A leucine on one of the target's helices stands out at this site, with small binder side chains gathered around it and the edge of a strand nearby. The target is a polymerase nucleotidyl transferase domain-containing protein from Cyanophyceae, and our binder is a nanobody of 124 residues.

Here is the target: MLNQPISTVLTQVQQKLKQLYGEQLEKLILYGSQARGTAQPDSDIDILIVLKDVFNYSQESEKISQLIADLCLEYNVLISCAFANSEQLENYDSGFFGNVRKDGLVI

And here is the starting design: EVQLVESGGGLVQPGGSLTLSCAASGFTSSILSTAWYRQAPGKKRELVAGINRNGDTNYMDSVKGRFTISRDNAKNSVYLQMNSLRAEDTAVYYCATASRVRGGGFVLAYEALWGQGTLVTVSS

Folding the sequences together gives this model.
Amino acid sequence: MLNQPISTVLTQVQQKLKQLYGEQLEKLILYGSQARGTAQPDSDIDILIVLKDVFNYSQESEKISQLIADLCLEYNVLISCAFANSEQLENYDSGFFGNVRKDGLVI
Amino acid sequence: EVQLVESGGGLVQPGGSLTLSCAASGFTSSILSTAWYRQAPGKKRELVAGINRNGDTNYMDSVKGRFTISRDNAKNSVYLQMNSLRAEDTAVYYCATASRVRGGGFVLAYEALWGQGTLVTVSS
């Protein structure tokens, strides 16, 4: 009863971030255990926010903090957010982006 | 260790007042939002009042004008002043916070933390 299906939380994240970013939002990617299908009931929800252009990490984190915090309260979940632009997602050679390209699900 | 401790619940007659307190300790990063929720037996947990980092407040319709949420940042505490209490306000009241779990790197994590609850009974 207190826990919501992850799909409900993801729908809310998508709607609110689309409202916040408008056309700057390229896509949202679910990654980590939720995307791999290996999540436990208390697993975090890992979201990559892909923006079209160059961004300032501190400014973007401040922009989303209240919105994401409120969703965590409403649904009693842990949400993690990371930022990238399309170039980083497609081209950056790192373990993190490699795993996101392999296992991530566009939402 | 991160802890939220509610206090101030009790038995009160209709029309009476209570002040609930929520003291937070052990947090290493800023609390972004604090809210009071309540749950009566057999009912859904519902948001009563919230206050965010900027001091913006919100209230459910049935408590507007009767309840006031406030924050004392120096004491890391949030209060719910409940006036003109009614029988339907009877519930367990929970304090909850949303905060960043750990700063650092390019990943930001946010979670909700809940207190144990404090019982408010409004009865003649």

Every structure and every shift in binding here is computed, and none has been checked by experiment. Numbering runs sequentially along each chain and follows no antibody scheme.

That leucine is Leu73, and the binder meets it with Ala96, Ala98 and Ala112. The CDR1 and CDR2 loops face the same helix, from target Glu62 to Asp70, while CDR3 pairs its backbone with the target's strand at Ile79 and Cys81. Each mutant is made from the running best and compared with it.

With tyrosine 110 to phenylalanine, in CDR3, the predicted association with the target seems to hold. Removing the hydroxyl costs a hydrogen bond to target Ser65, but the ring still rests against Ser65 and Ile68, now reaches Ala69, and the backbone stays paired with Ile79. The hydroxyl looks dispensable. The starting design remains the running best.

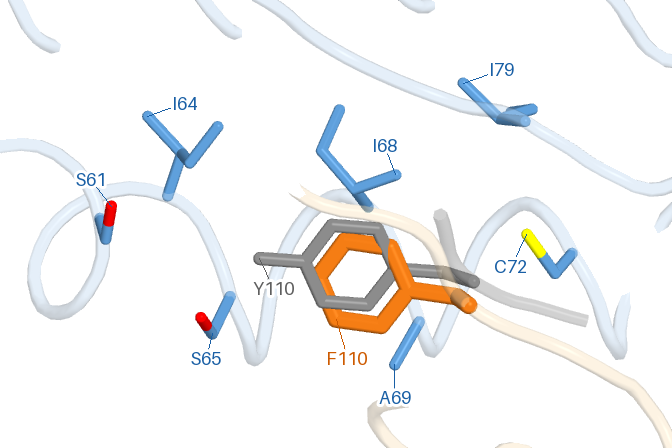
Tyrosine 110 to phenylalanine, with the old side chain gray, the new one orange, and target residues including Ser65, Ile68 and Ala69 blue. Here and below, any dashes link polar atoms that lie close in one sampled model; a bond that most other predictions lack is treated as absent in the text.

The modelled grip of the glycine 105 to isoleucine mutant loosens sharply. This CDR3 glycine has no lasting contact with the target, yet without it the binder cannot be placed reliably. Perhaps the loop needs a backbone shape that a branched residue resists. We keep glycine.

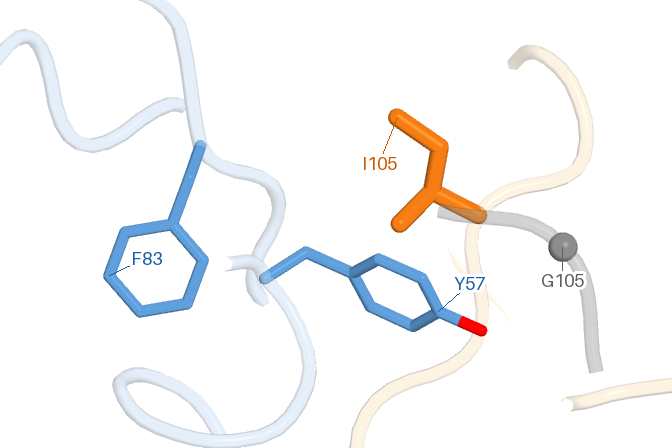
Glycine 105 to isoleucine, near target Tyr57 and Phe83.

By the model's reckoning, the alanine 96 to valine mutant is about as good a binder as the running best. At the base of CDR3, either residue leans on target Leu73, so a little more hydrocarbon appears to fit without adding much. Alanine stays.

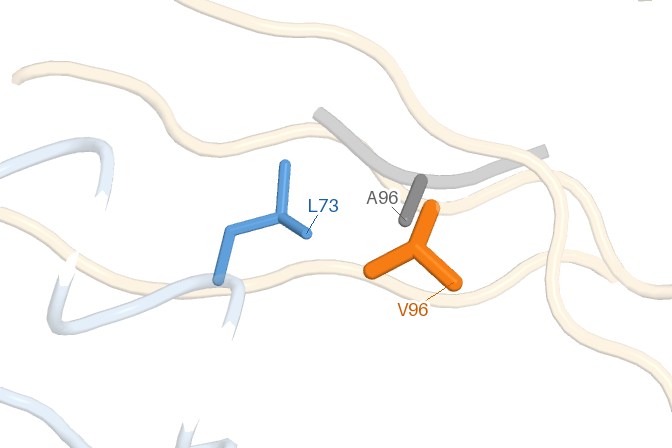
Alanine 96 to valine, beside target Leu73.

Our model suggests that tyrosine 110 to aspartate severely hinders recognition of the target. The ring that lay against target Ser65 and Ile68 is gone, and no convincing complex emerges. Since phenylalanine is tolerated, the likely trouble is a short, charged group on a surface that suits an aromatic ring. We set this mutant aside.

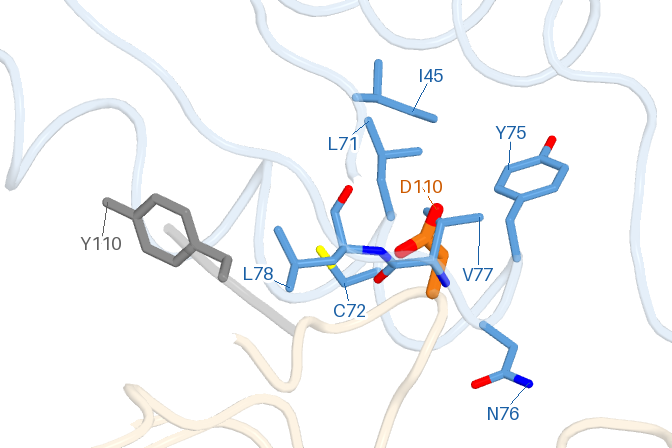
Tyrosine 110 to aspartate, laid onto the earlier design's pose, with target residues including Cys72, Val77 and Leu78.

With leucine 32 to tyrosine and alanine 96 to methionine together, the computed association seems to deteriorate badly. In the running best, Leu32 of CDR1 nestles against target Ser65 and Ala69, and Ala96 against Leu73. The mutant's placement is uncertain. Either larger side chain might crowd the helix, but we cannot separate them, and neither is kept.

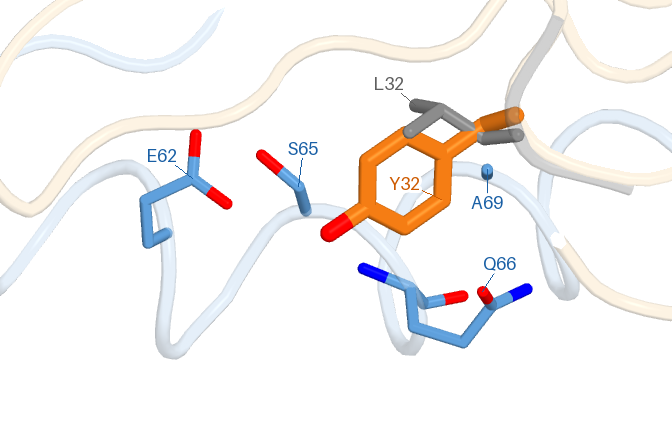
Leucine 32 to tyrosine, overlaid on the earlier design's pose, with target Glu62, Ser65, Gln66 and Ala69.

The predicted grip of the asparagine 54 to aspartate mutant tightens. This CDR2 position makes no persistent contact with the target before or after, so the contacts do not explain the gain. The substitution adds a negative charge with almost no change in shape, and it becomes part of the running best.

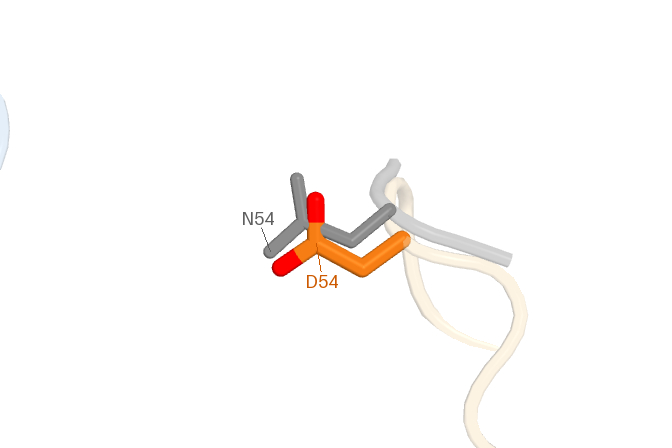
Asparagine 54 to aspartate, with no target residue close enough to be drawn.

By the model's reckoning, the glutamate 111 to arginine mutant is a stronger binder than the running best. Both side chains lie against target Leu78 from CDR3, and elsewhere the binder's framework Tyr37 gains a hydrogen bond to the backbone of target Leu73. Arginine's long stem may suit the leucine, though the reversed charge or the new bond could also matter. We carry Arg111 forward.

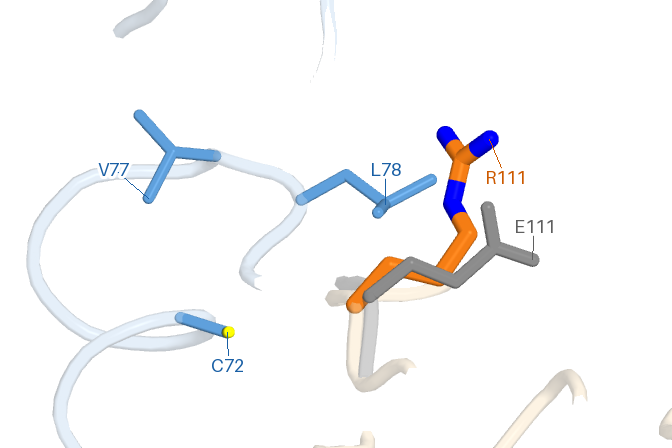
Glutamate 111 to arginine, with target Cys72, Val77 and Leu78.

Our model suggests that asparagine 52 to threonine greatly hinders recognition. Asn52, in CDR2, sits against target Gln66, and the mutant has no well-defined position on the target. Threonine is also polar, but it is shorter and branches next to the backbone, which may fit poorly here. Asparagine stays.

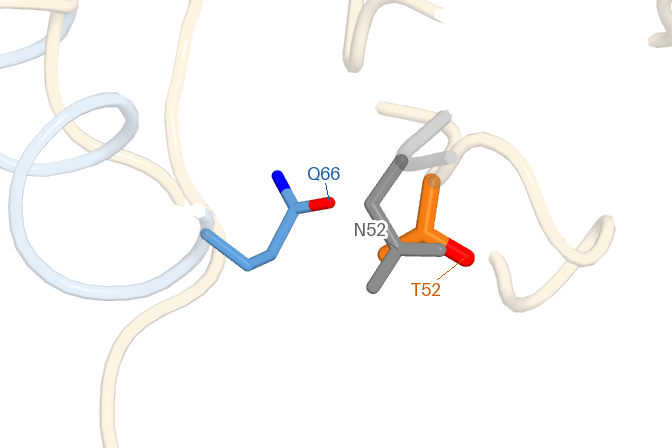
Asparagine 52 to threonine, laid onto the earlier design's pose, beside target Gln66.

With phenylalanine 106 to methionine, the modelled association seems to hold. The CDR3 ring touches target Tyr57, Ala82 and Phe96, whereas methionine keeps only Tyr57. A flexible hydrophobic chain apparently serves, which suggests that the other contacts contribute little. The running best is unchanged.

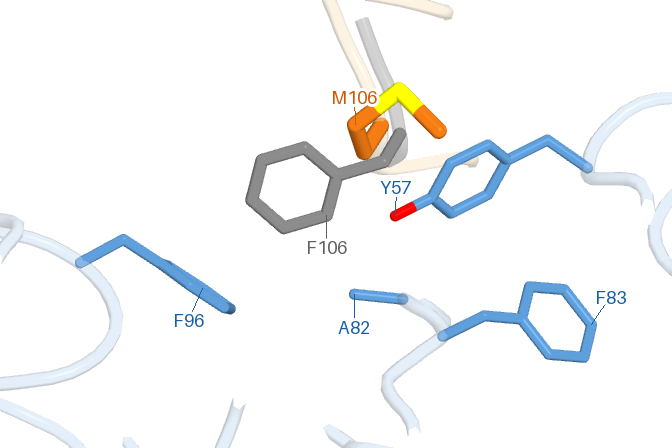
Phenylalanine 106 to methionine, among target Tyr57, Ala82, Phe83 and Phe96.

The expected grip of the mutant combining asparagine 52 to aspartate with valine 107 to glutamate loosens drastically. Beforehand, Asn52 meets target Gln66, and Val107 in CDR3 only grazes target Tyr57 and the strand from Ser80 to Ala82. Afterwards, the model cannot settle on a complex. Partly burying either new charge could be costly, but we cannot say which matters, and both are dropped.

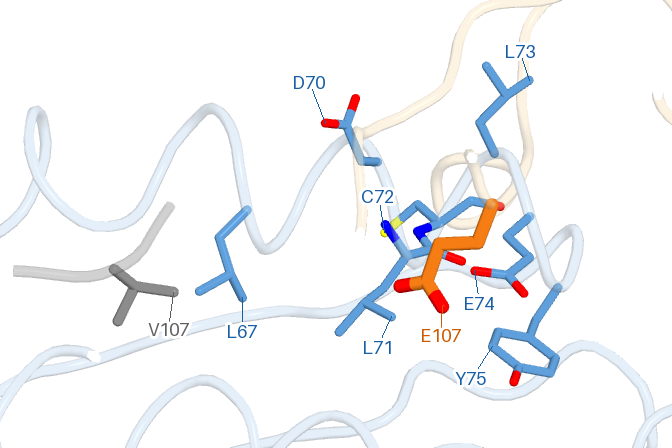
Valine 107 to glutamate, overlaid on the earlier design's pose, with target residues including Asp70, Leu73 and Glu74.

By the model's reckoning, the glycine 105 to valine mutant is a weaker binder than the running best. In the current design, the glycine makes a backbone hydrogen bond to target Tyr57, while valine merely brushes that residue. Valine and isoleucine both branch close to the backbone, so their results together suggest that the loop needs glycine's freedom or small size. We retain it.

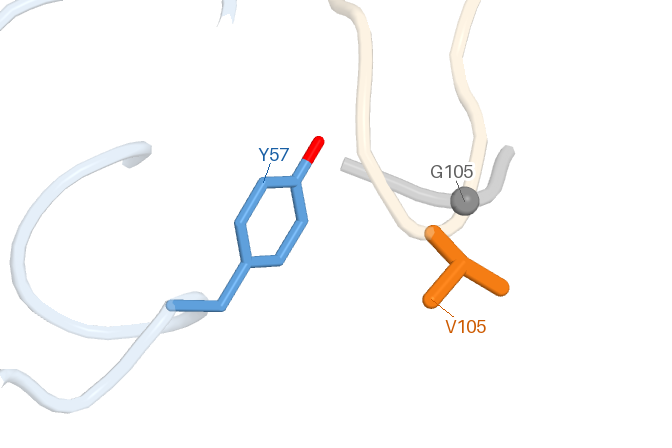
Glycine 105 to valine, beside target Tyr57.

Our model suggests that alanine 96 to glutamate strongly hinders recognition. The alanine is now only in light contact with target Leu73, and the mutant yields no trustworthy arrangement. Given that valine is tolerated, this space probably accepts small nonpolar groups and has little room or solvent for a carboxylate. The substitution is dropped.

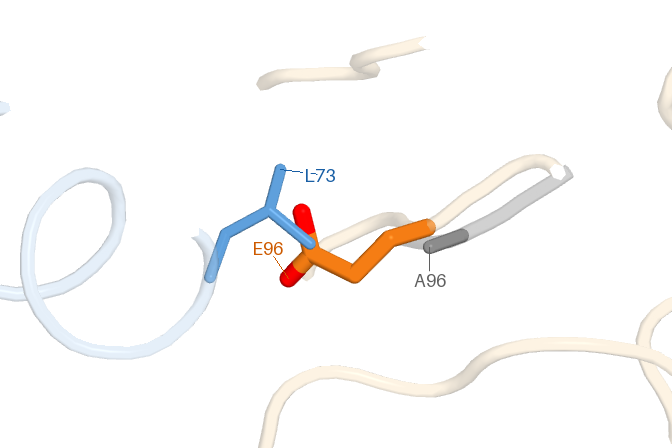
Alanine 96 to glutamate, laid onto the earlier design's pose, near target Leu73.

With serine 33 to threonine in CDR1 and valine 107 to tyrosine in CDR3, the predicted association seems to deteriorate steeply. Threonine preserves serine's hydrogen bonds to target Gln66 and Asp70. Tyr107 gains a backbone bond to target Tyr57, and binder Phe106 pairs with target Phe83. However, binder Leu32 and Tyr110 lose their hydrogen bonds to Gln66 and Ser65 on the helix. The binder may be shifting unfavorably, through either substitution, and we keep neither.

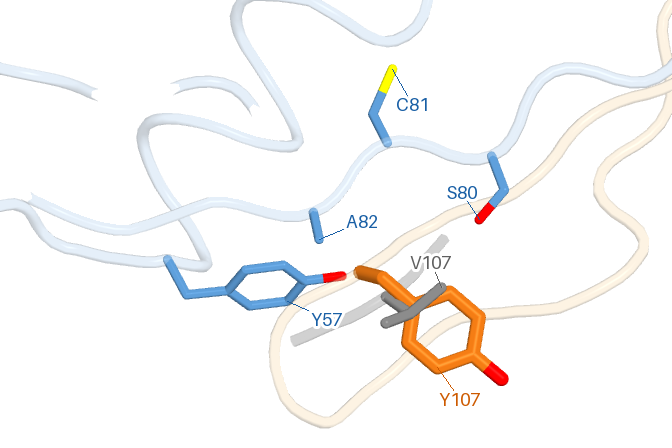
Valine 107 to tyrosine, with target Tyr57, Ser80, Cys81 and Ala82.

The computed grip of the leucine 32 to proline mutant loosens greatly. Leucine covers target Ser65 and Ala69 and makes a backbone hydrogen bond to Gln66, whereas the mutant cannot be positioned with confidence. Proline lacks leucine's reach and constrains the backbone, so it could disturb both kinds of contact. Leucine stays.

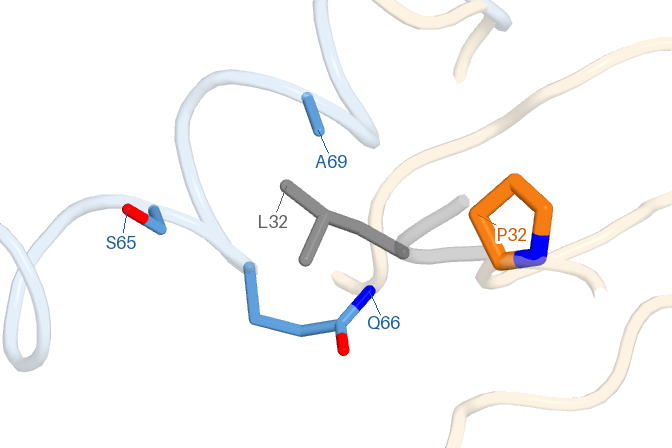
Leucine 32 to proline, overlaid on the earlier design's pose, with target Ser65, Gln66 and Ala69.

By the model's reckoning, the mutant with arginine 111 to lysine and alanine 112 to methionine is a far weaker binder than the running best. Lysine scarcely reaches target Leu78, where arginine rested, while methionine keeps Leu73 and adds Asn76. Other contacts appear, such as binder Leu47 on target Glu74, but within CDR3, Phe106 leaves target Ala82 and Phe96, and Ala109 leaves Ser80. Either substitution might be unseating the loop, and neither goes forward.

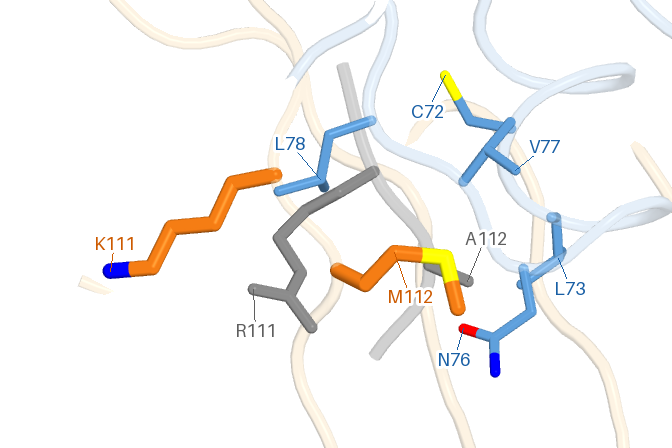
Alanine 112 to methionine and arginine 111 to lysine, with target residues including Leu73, Asn76 and Leu78.

Our model suggests that arginine 53 to glutamine hinders recognition. This CDR2 arginine forms a salt bridge with target Glu62 and a backbone hydrogen bond to Gln66. Glutamine, shorter and neutral, only skims Gln66, so the lost charge pairing is a plausible cause. We keep arginine.

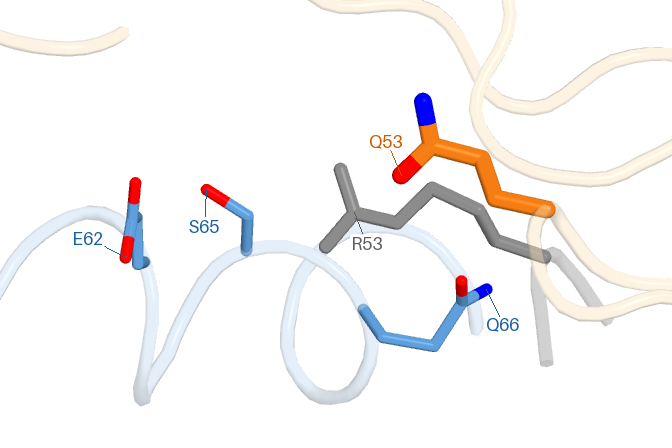
Arginine 53 to glutamine, with target Glu62, Ser65 and Gln66.

With alanine 109 to arginine and tyrosine 110 to phenylalanine, both in CDR3, the modelled association seems to improve. Where alanine touched target Ser80, arginine reaches a target loop and forms a salt bridge with Asp44. Phe110 stays against Ser65 and Ile68 without the hydroxyl's bond. Contacts also shuffle along the helix: target Leu73 gains binder Ala96 but loses Tyr37 and Ala112, and binder Ser33 gives up its bond to Gln66. Phenylalanine alone made little difference in the starting design, which points to the arginine, although the background has since changed. Both enter the running best.

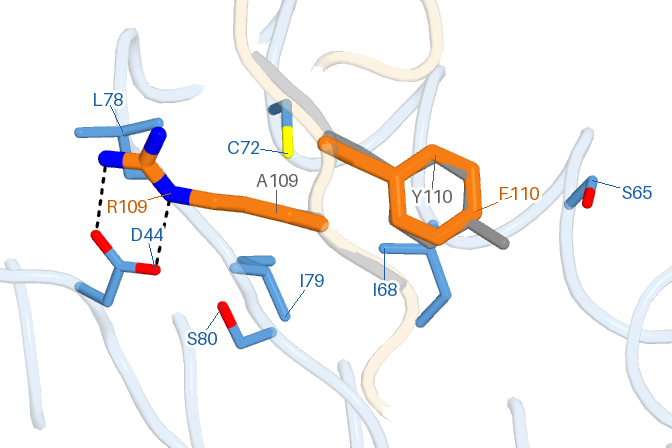
Tyrosine 110 to phenylalanine and alanine 109 to arginine, with target residues including Asp44, Ser65, Ile68 and Ser80.

The predicted grip of the alanine 112 to isoleucine mutant tightens. This CDR3 alanine hardly reaches the end of the target helix, whereas isoleucine settles against Leu73, Asn76 and Leu78, probably filling a largely hydrophobic gap. In the framework, Tyr37 bonds to the backbone of target Leu73 and Glu74, and Leu47 meets Glu74. The gain comes even though binder Arg53 loses its links to Glu62 and Gln66. Methionine here came only alongside lysine 111, so we cannot compare the two shapes directly. Ile112 is kept.

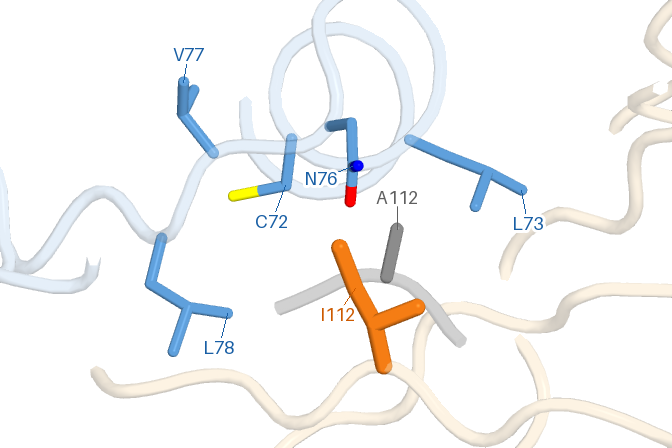
Alanine 112 to isoleucine, among target Cys72, Leu73, Asn76, Val77 and Leu78.

That mutant is the best design overall. It carries Asp54, Arg109, Phe110, Arg111 and Ile112, and it is predicted to bind far better than the start, with a confidently modelled interface.

Here is its sequence: EVQLVESGGGLVQPGGSLTLSCAASGFTSSILSTAWYRQAPGKKRELVAGINRDGDTNYMDSVKGRFTISRDNAKNSVYLQMNSLRAEDTAVYYCATASRVRGGGFVLRFRILWGQGTLVTVSS

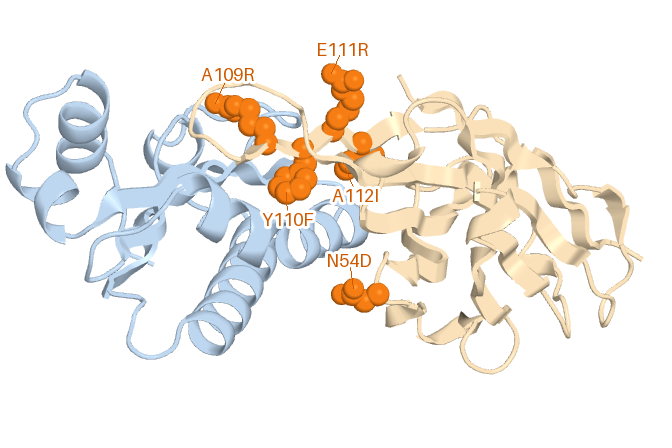
The whole final complex, with the target pale blue, the binder pale orange, and side chains that differ from the start as orange spheres.

So what does this target want from a binder? The predictions favor a CDR3 that lays hydrophobic side chains between the target's helix and strand. Leu108 pairs with the backbone of target Cys81, an aromatic ring at 110 covers Ser65 and Ile68, and isoleucine at 112 spans Leu73 and Leu78. They also favor arginine at 109, facing target Asp44, arginine at 111, and, for reasons the contacts leave open, aspartate at 54.

Along the helix, the favored design keeps the binder's Leu32 for packing, with Ser33 and Asn52 hydrogen bonding to target Asp70 and framework Tyr37 bonding to the helix's end. Arginine is preferred to glutamine at 53, although in the final model it is binder Arg100 that pairs with target Glu62. There is some latitude at binder position 96, for alanine or valine, and at 106, for phenylalanine or methionine.

The predictions argue against acidic side chains at binder positions 96 and 110, branched residues in place of Gly105, proline at 32 and threonine at 52. They also counsel against judging a substitution by its new contacts alone, since a mutant can gain in one place while losing its fit in another.